# Fitting a nanobody to an acidic face of a PadR protein

A surface that mixes carboxylates with small hydrophobic patches poses an awkward problem: a binder has to cover the nonpolar parts while accommodating charges that are costly to pull out of water. The site here is such a surface, formed mostly by helices and loops of a transcription regulator PadR N-terminal domain-containing protein from Halobacteria.

Target sequence: MEDLNAFQRDLLYVNESVGEASGLEIKDVLDSHYDEEIDTSRLYPNLDELVDRGLIDKGSIDGRTNSYTLSEEGHQALAARREWEESLKPTD

The starting binder, a 121-residue nanobody (VHH): QVQLVESGGGVVQPGRSLRLSCAASGFIIDYLATGWYRQAPGKQRELVASISSFGKETNYADSVKGRFTISRDNSKNTMYLQMNSLKPEDTAVYYCAKAIEYDGGMRPVYWGQGTQVTVSS

Folding the sequences together gives this model.
Amino acid sequence: MEDLNAFQRDLLYVNESVGEASGLEIKDVLDSHYDEEIDTSRLYPNLDELVDRGLIDKGSIDGRTNSYTLSEEGHQALAARREWEESLKPTD
Amino acid sequence: QVQLVESGGGVVQPGRSLRLSCAASGFIIDYLATGWYRQAPGKQRELVASISSFGKETNYADSVKGRFTISRDNSKNTMYLQMNSLKPEDTAVYYCAKAIEYDGGMRPVYWGQGTQVTVSS
């Protein structure tokens, strides 16, 4: 998690929010978040790196479209990140 | 895991109203394009109404315009179809779907199990 850049971390959170999804669905959420159009030449290599790291599982939707799903390891990494972020918040 | 569960179907008389619900889990419904489809006996499944990613645009089949309204309640992660002035021709199994948007439409990629709507005298 700490060796990921901010874009790759954003990809993990976005994939969590959309479930098993195409790259275009992930891109739509990123475009909205960044208020700009993200290049697919940036998107797909970063998704594939997260697949290679075991944080995203790559599959197929209906045999025509690649799908991306947060892996078990990816879910655990985000849960740990959220826990760490929560521990940094001042309490009452 | 993406799940879509329809509810609210039933048997009603012509001219009456029904509201269908589609509870989504495994994704944030506001973030993606979703829609309602229906399939009458012996017919192909057809788009009834859709709502785009982030709710920017809605579309309706000509046969339901002015009678049906699609909406989403993002706090409940639920999509609705309000069906007014129901006709026997509206009789079908209604499905909600998560879909990929294209410039000319949408391609559904996940479906719910369906809820039966029957409009008869």
């Amino acid at each position: 998690m700490e060796d990921l850049n901010a874009f790759q971390r954003d990809l993990l959170y976005v994939n969590e929010s959309v479930g098993e999804a195409s790259g275009l669905e992930i891109k739509d959420v990123l475009d909205s978040h960044y208020d700009e159009e993200i290049d697919t030449s940036r998107l797909y290599p970063n998704l594939d790196e997260l697949v290679d790291r075991g944080l995203i599982d790559k599959g197929s939707i209906d045999g025509r479209t690649n799908s991306y799903t947060l892996s078990e390891e990816g879910h655990q990494a985000l849960a740990a990140r959220r826990e760490w972020e929560e521990s940094l918040k001042p309490t009452d | 895991q993406v799940q879509l569960v329809e509810s609210g179907g039933g048997v009603v008389q012509p001219g009456r109203s029904l509201r269908l619900s589609c509870a989504a889990s495994g994704f944030i419904i506001d973030y993606l394009a979703t829609g309602w489809y229906r399939q009458a006996p012996g017919k192909q499944r057809e788009l009834v109404a859709s709502i785009s990613s982030f709710g920017k645009e809605t579309n309706y089949a000509d046969s339901v315009k002015g009678r049906f309204t699609i909406s989403r309640d993002n706090s409940k992660n639920t999509m609705y179809l309000q069906m007014n002035s129901l006709k026997p021709e509206d009789t079908a199994v209604y499905y909600c779907a998560k879909a990929i948007e294209y410039d000319g439409g949408m391609r559904p990629v996940y479906w719910g199990q369906g809820t039966q709507v029957t409009v008869s005298s």

All structures and binding effects described here are computed predictions, and none is measured. Residues are numbered sequentially along each chain, not by an antibody scheme. Each variant is built on, and compared with, the best design so far, called the reference.

## CDR1 and its neighbors across the site

The first variant is F54G/R107L. In the binder, Phe54 of CDR2 rests on target Val29 and Ser32. Arg107 of CDR3 forms a salt bridge with target Asp62, hydrogen bonds to Thr65 and lies against the similarly charged Arg64. The pair is predicted to be highly unfavorable for binding. No reliable pose emerges, and the two losses cannot be separated.

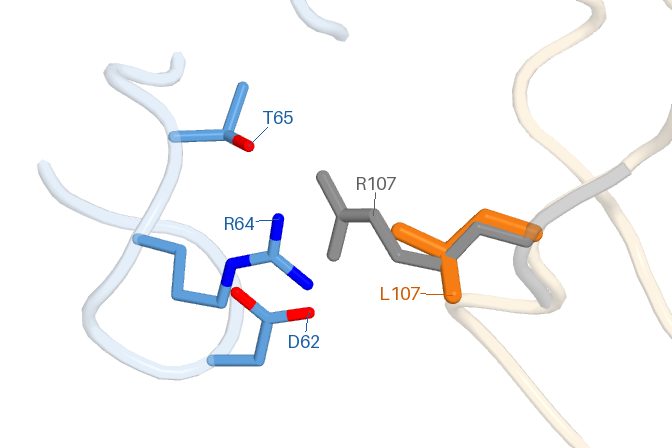
R107L, with the variant laid onto the reference pose, showing the old side chain in gray, the new one in orange and target Asp62, Arg64 and Thr65 in blue. Throughout, dashed lines are the polar contacts of just the one model drawn; only those that persist from model to model count as bonds in the text.

G26L/L32H alters CDR1, where Gly26 grazes target Glu16, Val18 and Gly19, and Leu32 sits against target Val18 and Glu25. This variant is modelled to bind far more loosely, with no dependable placement. Leucine may restrict a backbone that needs glycine, or polar histidine may suit target Val18 poorly.

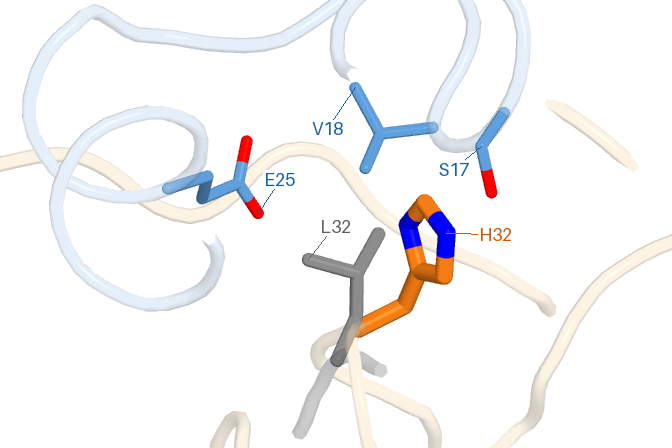
L32H beside target Ser17, Val18 and Glu25.

Y31T/Y110R replaces binder Tyr31, which covers target Ser17, Val18 and Val29, and binder Tyr110, which leans on target Glu20 and hydrogen bonds to it. Computationally, the variant compares unfavorably with the reference. Its pose is uncertain, but a positive charge near a glutamate apparently does not make up for losing both rings.

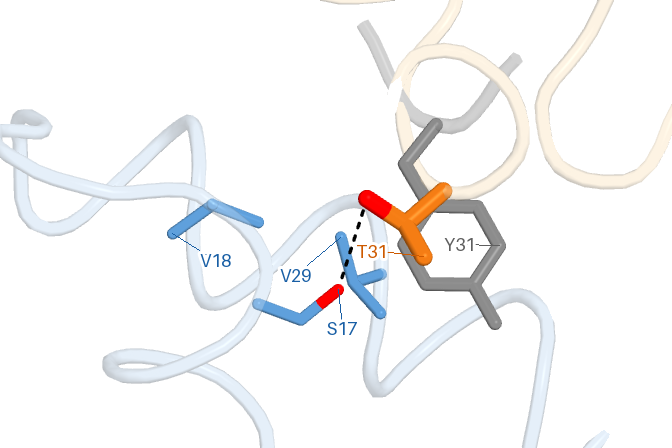
Y31T with target Ser17, Val18 and Val29.

F27Y adds a hydroxyl to the CDR1 ring that touches target Val18. Predicted engagement of the target wanes. The tyrosine still reaches Val18, but the binder shifts and loses the salt bridges from its Lys98 to target Glu25 and from its Arg107 to target Asp62. Other contacts form, including a hydrogen bond from Lys98 to the backbone of target Val18, so the cause is unclear.

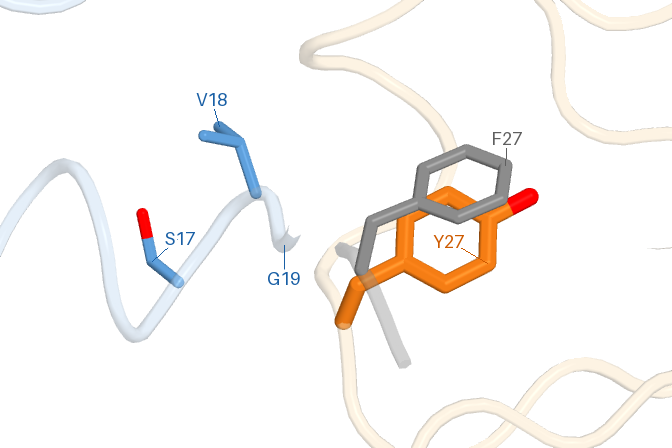
F27Y next to target Ser17, Val18 and Gly19.

Y31E/R107S changes both the binder's ring over target Val18 and Val29 and its arginine paired with target Asp62. With these substitutions, the modelled association deteriorates sharply, leaving no trustworthy pose. A carboxylate is probably a poor cover for valines on an already acidic surface, though the missing arginine may also matter.

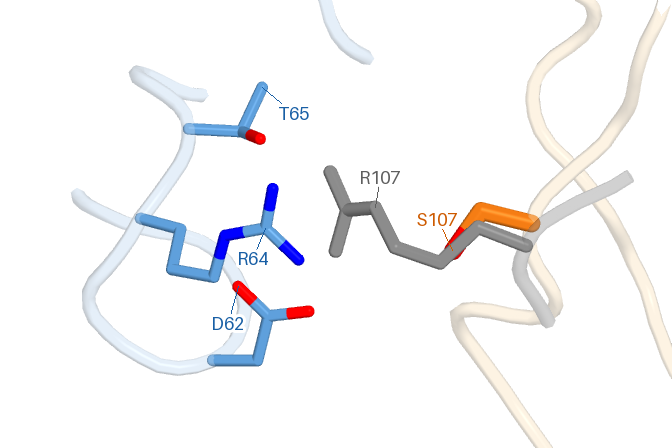
R107S, with the variant laid onto the reference pose, near target Asp62, Arg64 and Thr65.

R107L now comes alone, replacing the CDR3 side chain that meets target Asp62, Arg64 and Thr65. It appears detrimental to predicted binding. The pose moves, the leucine settles on target Ile61, and the salt bridges to target Asp62 and Glu25 disappear. The decline is smaller than with F54G/R107L, which suggests that binder Phe54 makes its own contribution.

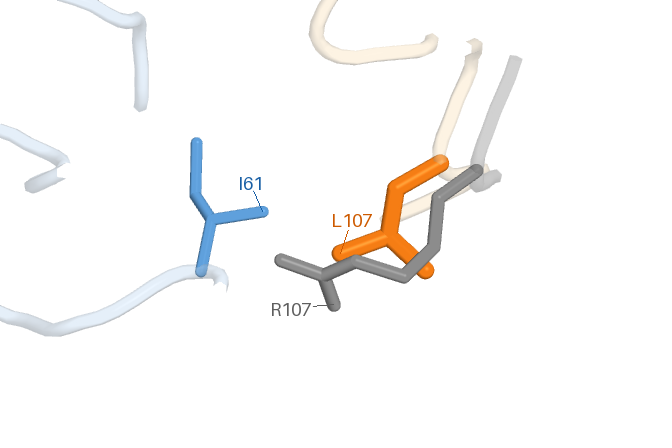
R107L and target Ile61, with the old binder laid onto the new pose.

I28Y enlarges a CDR1 residue that nestles against target Ser17 and shares a backbone-to-backbone hydrogen bond with it. The substitution is computed to be strongly unfavorable, and the binder cannot be placed with confidence. Backbone pairing requires a close approach, which a bulky ring may obstruct.

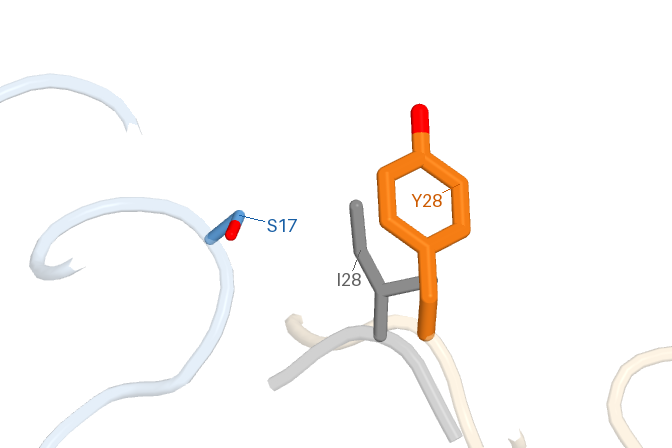
I28Y beside target Ser17.

F27L/R107N takes away the binder's aromatic contact with target Val18 and its charge next to target Asp62. This binder is expected to hold the target much more loosely. Without a settled pose, it is only a guess that the smaller side chains fall short of their partners.

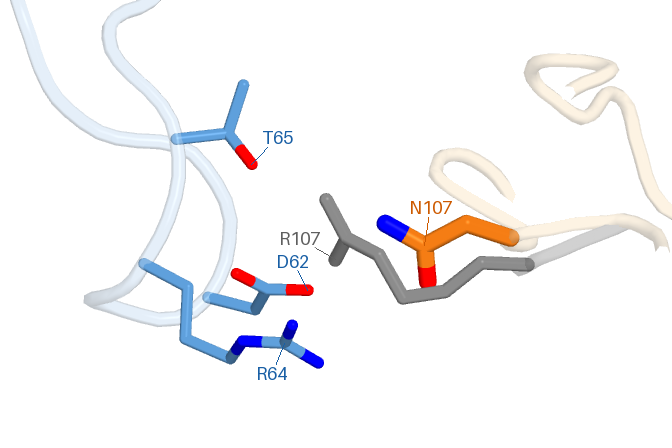
R107N, with the variant superimposed on the reference pose, alongside target Asp62, Arg64 and Thr65.

I100G/R107L pairs the leucine at binder position 107 with removal of the Ile100 side chain, which contacts target Glu25 and Thr65. In the calculations, the variant fares far worse than the reference and has no well-defined pose. Because R107L alone costs less, glycine probably adds damage by leaving a gap or loosening CDR3.

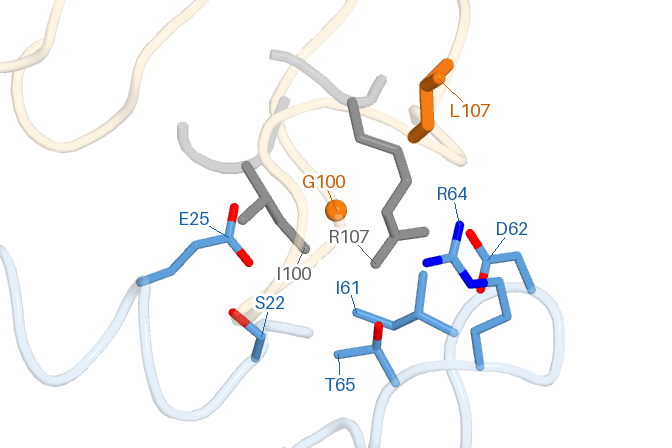
I100G/R107L, with the variant laid onto the reference pose, among target Ser22, Glu25, Ile61, Asp62, Arg64 and Thr65.

I28L moves a branch in the binder side chain lying against target Ser17. Modelled engagement weakens, and the pose becomes uncertain. Since both leucine and tyrosine do worse here, isoleucine's branch close to the backbone may help shape CDR1 for its hydrogen bond.

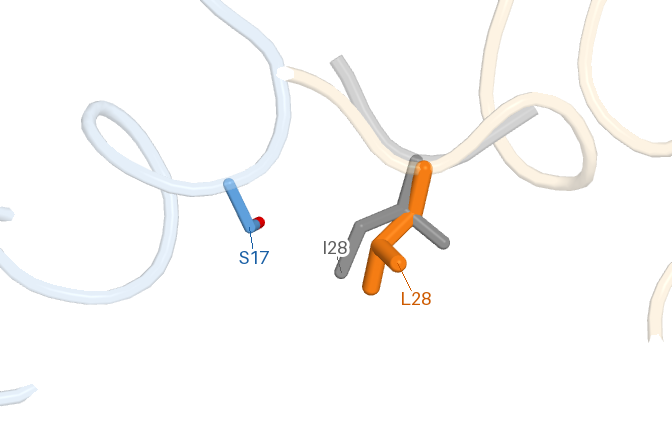
I28L next to target Ser17.

I28L/R107K combines that change beside target Ser17 with a different cation at the position facing target Asp62. With this pair, predicted association seems to decline, again without a reliable pose. Lysine does not rescue I28L, and its own effect is unresolved. The starting design is still the reference.

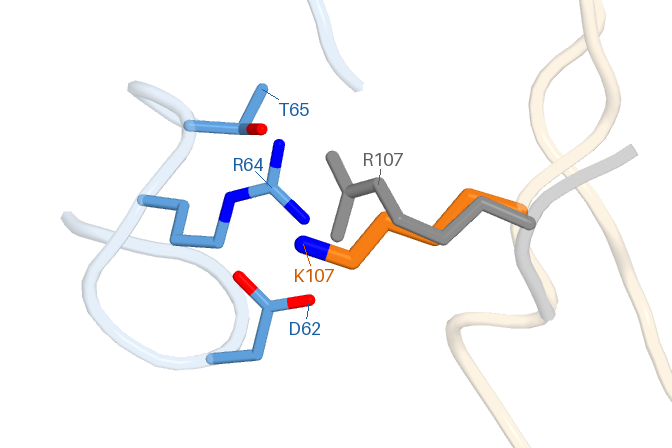
R107K, with the variant placed on the reference pose, near target Asp62, Arg64 and Thr65.

## Around target Glu25 and Asp28

S53G/I100L changes Ser53 of CDR2, which only brushes target Asp28, and Ile100 of CDR3, which lies against target Glu25 and Thr65. The pair appears beneficial to predicted binding and becomes the reference.

In a shifted pose, binder Gly53 makes no lasting contact, while Leu100 fits against target Glu20, Ala21 and Ile61. Binder Phe54 reaches target Asp28, Lys98 hydrogen bonds to the backbone of target Val18, and the backbone of binder Glu101 bonds to target Ser22. The salt bridges to target Glu25 and Asp62 are lost, so they seem dispensable in this arrangement. Better seating of CDR3 is a plausible explanation, although neither substitution is tested alone.

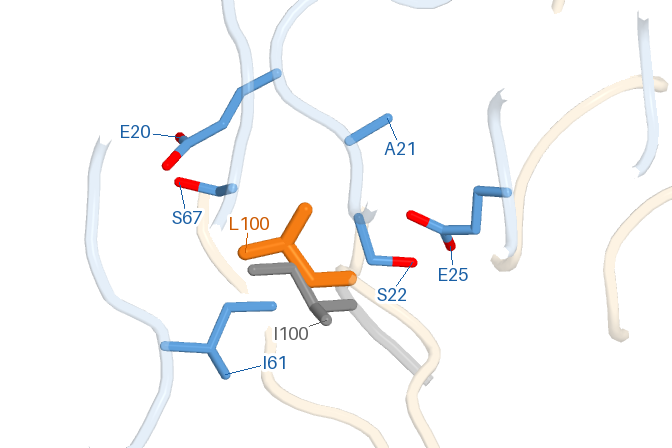
I100L, with the old binder laid onto the new pose, among target Glu20, Ala21, Ser22, Glu25, Ile61 and Ser67.

E101L alters the next CDR3 residue. Glu101 makes backbone hydrogen bonds to target Ser22 and Glu25, and lies against Glu25 with the negative charges close together. The substitution is predicted to be favorable and is carried forward. Leucine preserves the hydrogen bonds and the packing, so the gain likely comes from removing the repulsion.

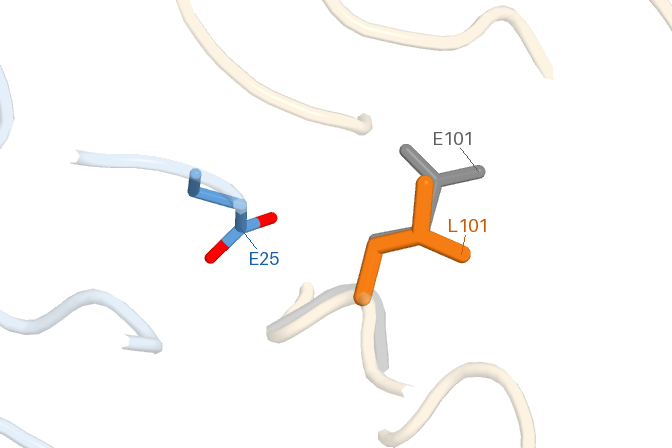
E101L beside target Glu25.

L32A/K56R trims binder Leu32, which presses on target Val18 and Glu25, and replaces Lys56 of CDR2, which scarcely reaches target Asp28. This variant is modelled to bind far more tightly and takes over as the reference.

Binder Arg56 now forms a salt bridge with target Asp28, Ala32 just skims target Val18, and binder Tyr110 gains packing against target Glu20. Arginine's longer reach and broad guanidinium group suit a carboxylate, while alanine may free up room beside target Glu25. Either or both could account for the gain.

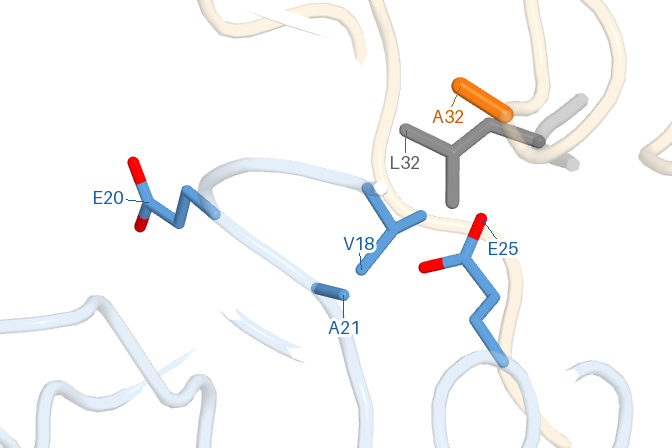
L32A with target Val18, Glu20, Ala21 and Glu25.

A32I/L100I puts isoleucine in place of binder Ala32, in faint contact with target Val18, and binder Leu100, which lies among target Glu20, Ala21, Ile61 and Ser67. Computationally, it binds less well than the reference and is set aside.

Ile32 touches target Val18 and Glu25, Ile100 trades target Ser67 for Ser22, and binder Tyr110 loses its hold on target Glu20. Extra bulk at position 32 or altered branching at 100 may disturb the neighboring fit.

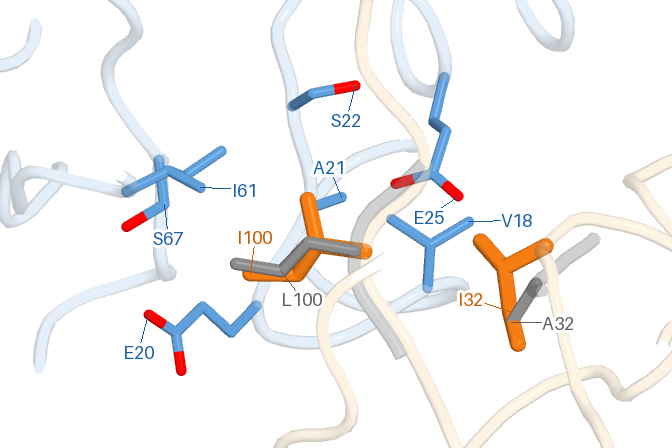
A32I/L100I amid target Val18, Glu20, Ala21, Ser22, Glu25, Ile61 and Ser67.

## CDR3 and the target's Ile61 loop

L101E/R107D changes binder Leu101, which rests on target Glu25, and binder Arg107, which now lies along target Ile61 and hydrogen bonds to its backbone. Predicted engagement falls steeply, so the reference stands.

Glu101 keeps its backbone bonds but again brings negative charge to target Glu25. Asp107 touches target Ile61 without the hydrogen bond and sits near target Asp62, while binder Tyr102 loses contact with Ile61. Repulsion is the likely reason, consistent with the effect of E101L alone.

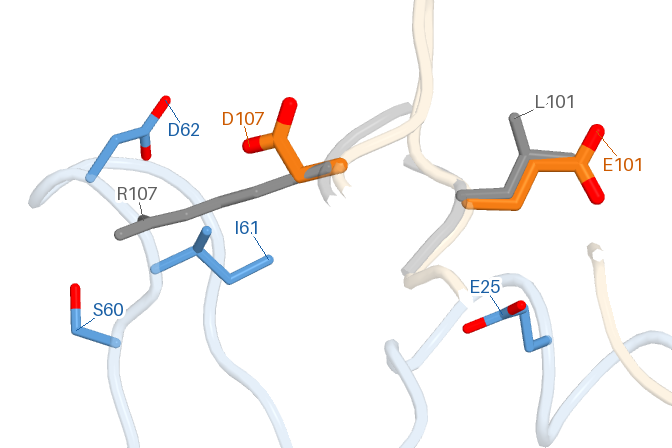
L101E/R107D with target Glu25, Ser60, Ile61 and Asp62.

Y102V replaces a CDR3 ring that spreads across target Ile61, Asp62 and Thr65. With valine, the computed association deteriorates greatly, and the substitution is not kept. Val102 reaches only target Ile61, suggesting that this position needs a side chain broad enough to span the loop.

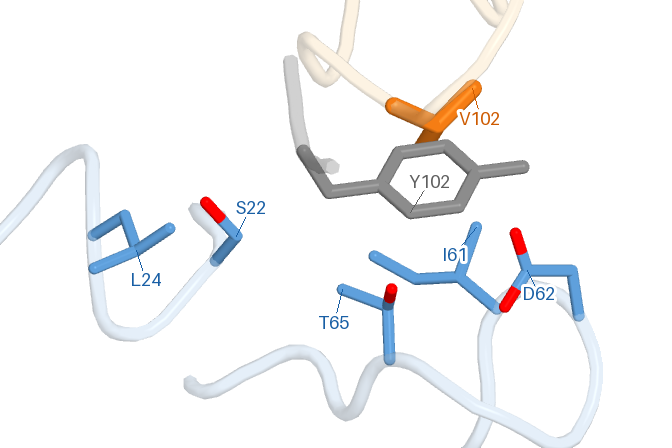
Y102V with target Ser22, Leu24, Ile61, Asp62 and Thr65.

## The whole interface

The best design carries L32A/S53G/K56R/I100L/E101L. It is predicted to bind far better than the starting nanobody, and its interface is modelled with confidence.

Final sequence: QVQLVESGGGVVQPGRSLRLSCAASGFIIDYAATGWYRQAPGKQRELVASISGFGRETNYADSVKGRFTISRDNSKNTMYLQMNSLKPEDTAVYYCAKALLYDGGMRPVYWGQGTQVTVSS

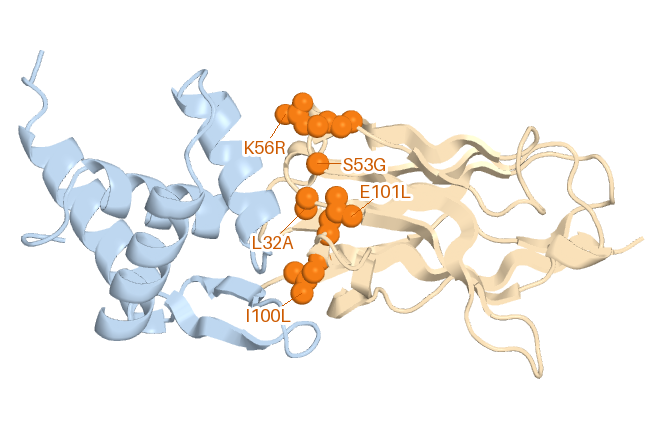
The final complex, with the target in pale blue, the binder in pale orange and the side chains that differ from the start as orange spheres.

Along the target's helices, the predictions favor closely fitted hydrophobic side chains: binder Ile28 against target Ser17, with their backbones paired, and the aromatic Tyr31 and Phe54 over the target's Val18 and Val29 patch. They also favor a small residue at binder position 32 together with an arginine at 56 that reaches target Asp28.

In CDR3, they favor leucine at 100 (tested together with Gly53), an uncharged leucine at 101 beside target Glu25, and a broad ring at 102 across the target's Ile61 loop. Binder Lys98 and Arg107 supply hydrogen bonds to the target's backbone, and Tyr110 holds target Glu20.

The predictions argue against placing acidic side chains near the target's carboxylates, shrinking the contacting aromatic rings, or reshaping binder Phe27 and Ile28, even conservatively. The preferred binder covers the nonpolar patches, keeps its backbone hydrogen bonds and meets the target's acids with neutral or positive groups.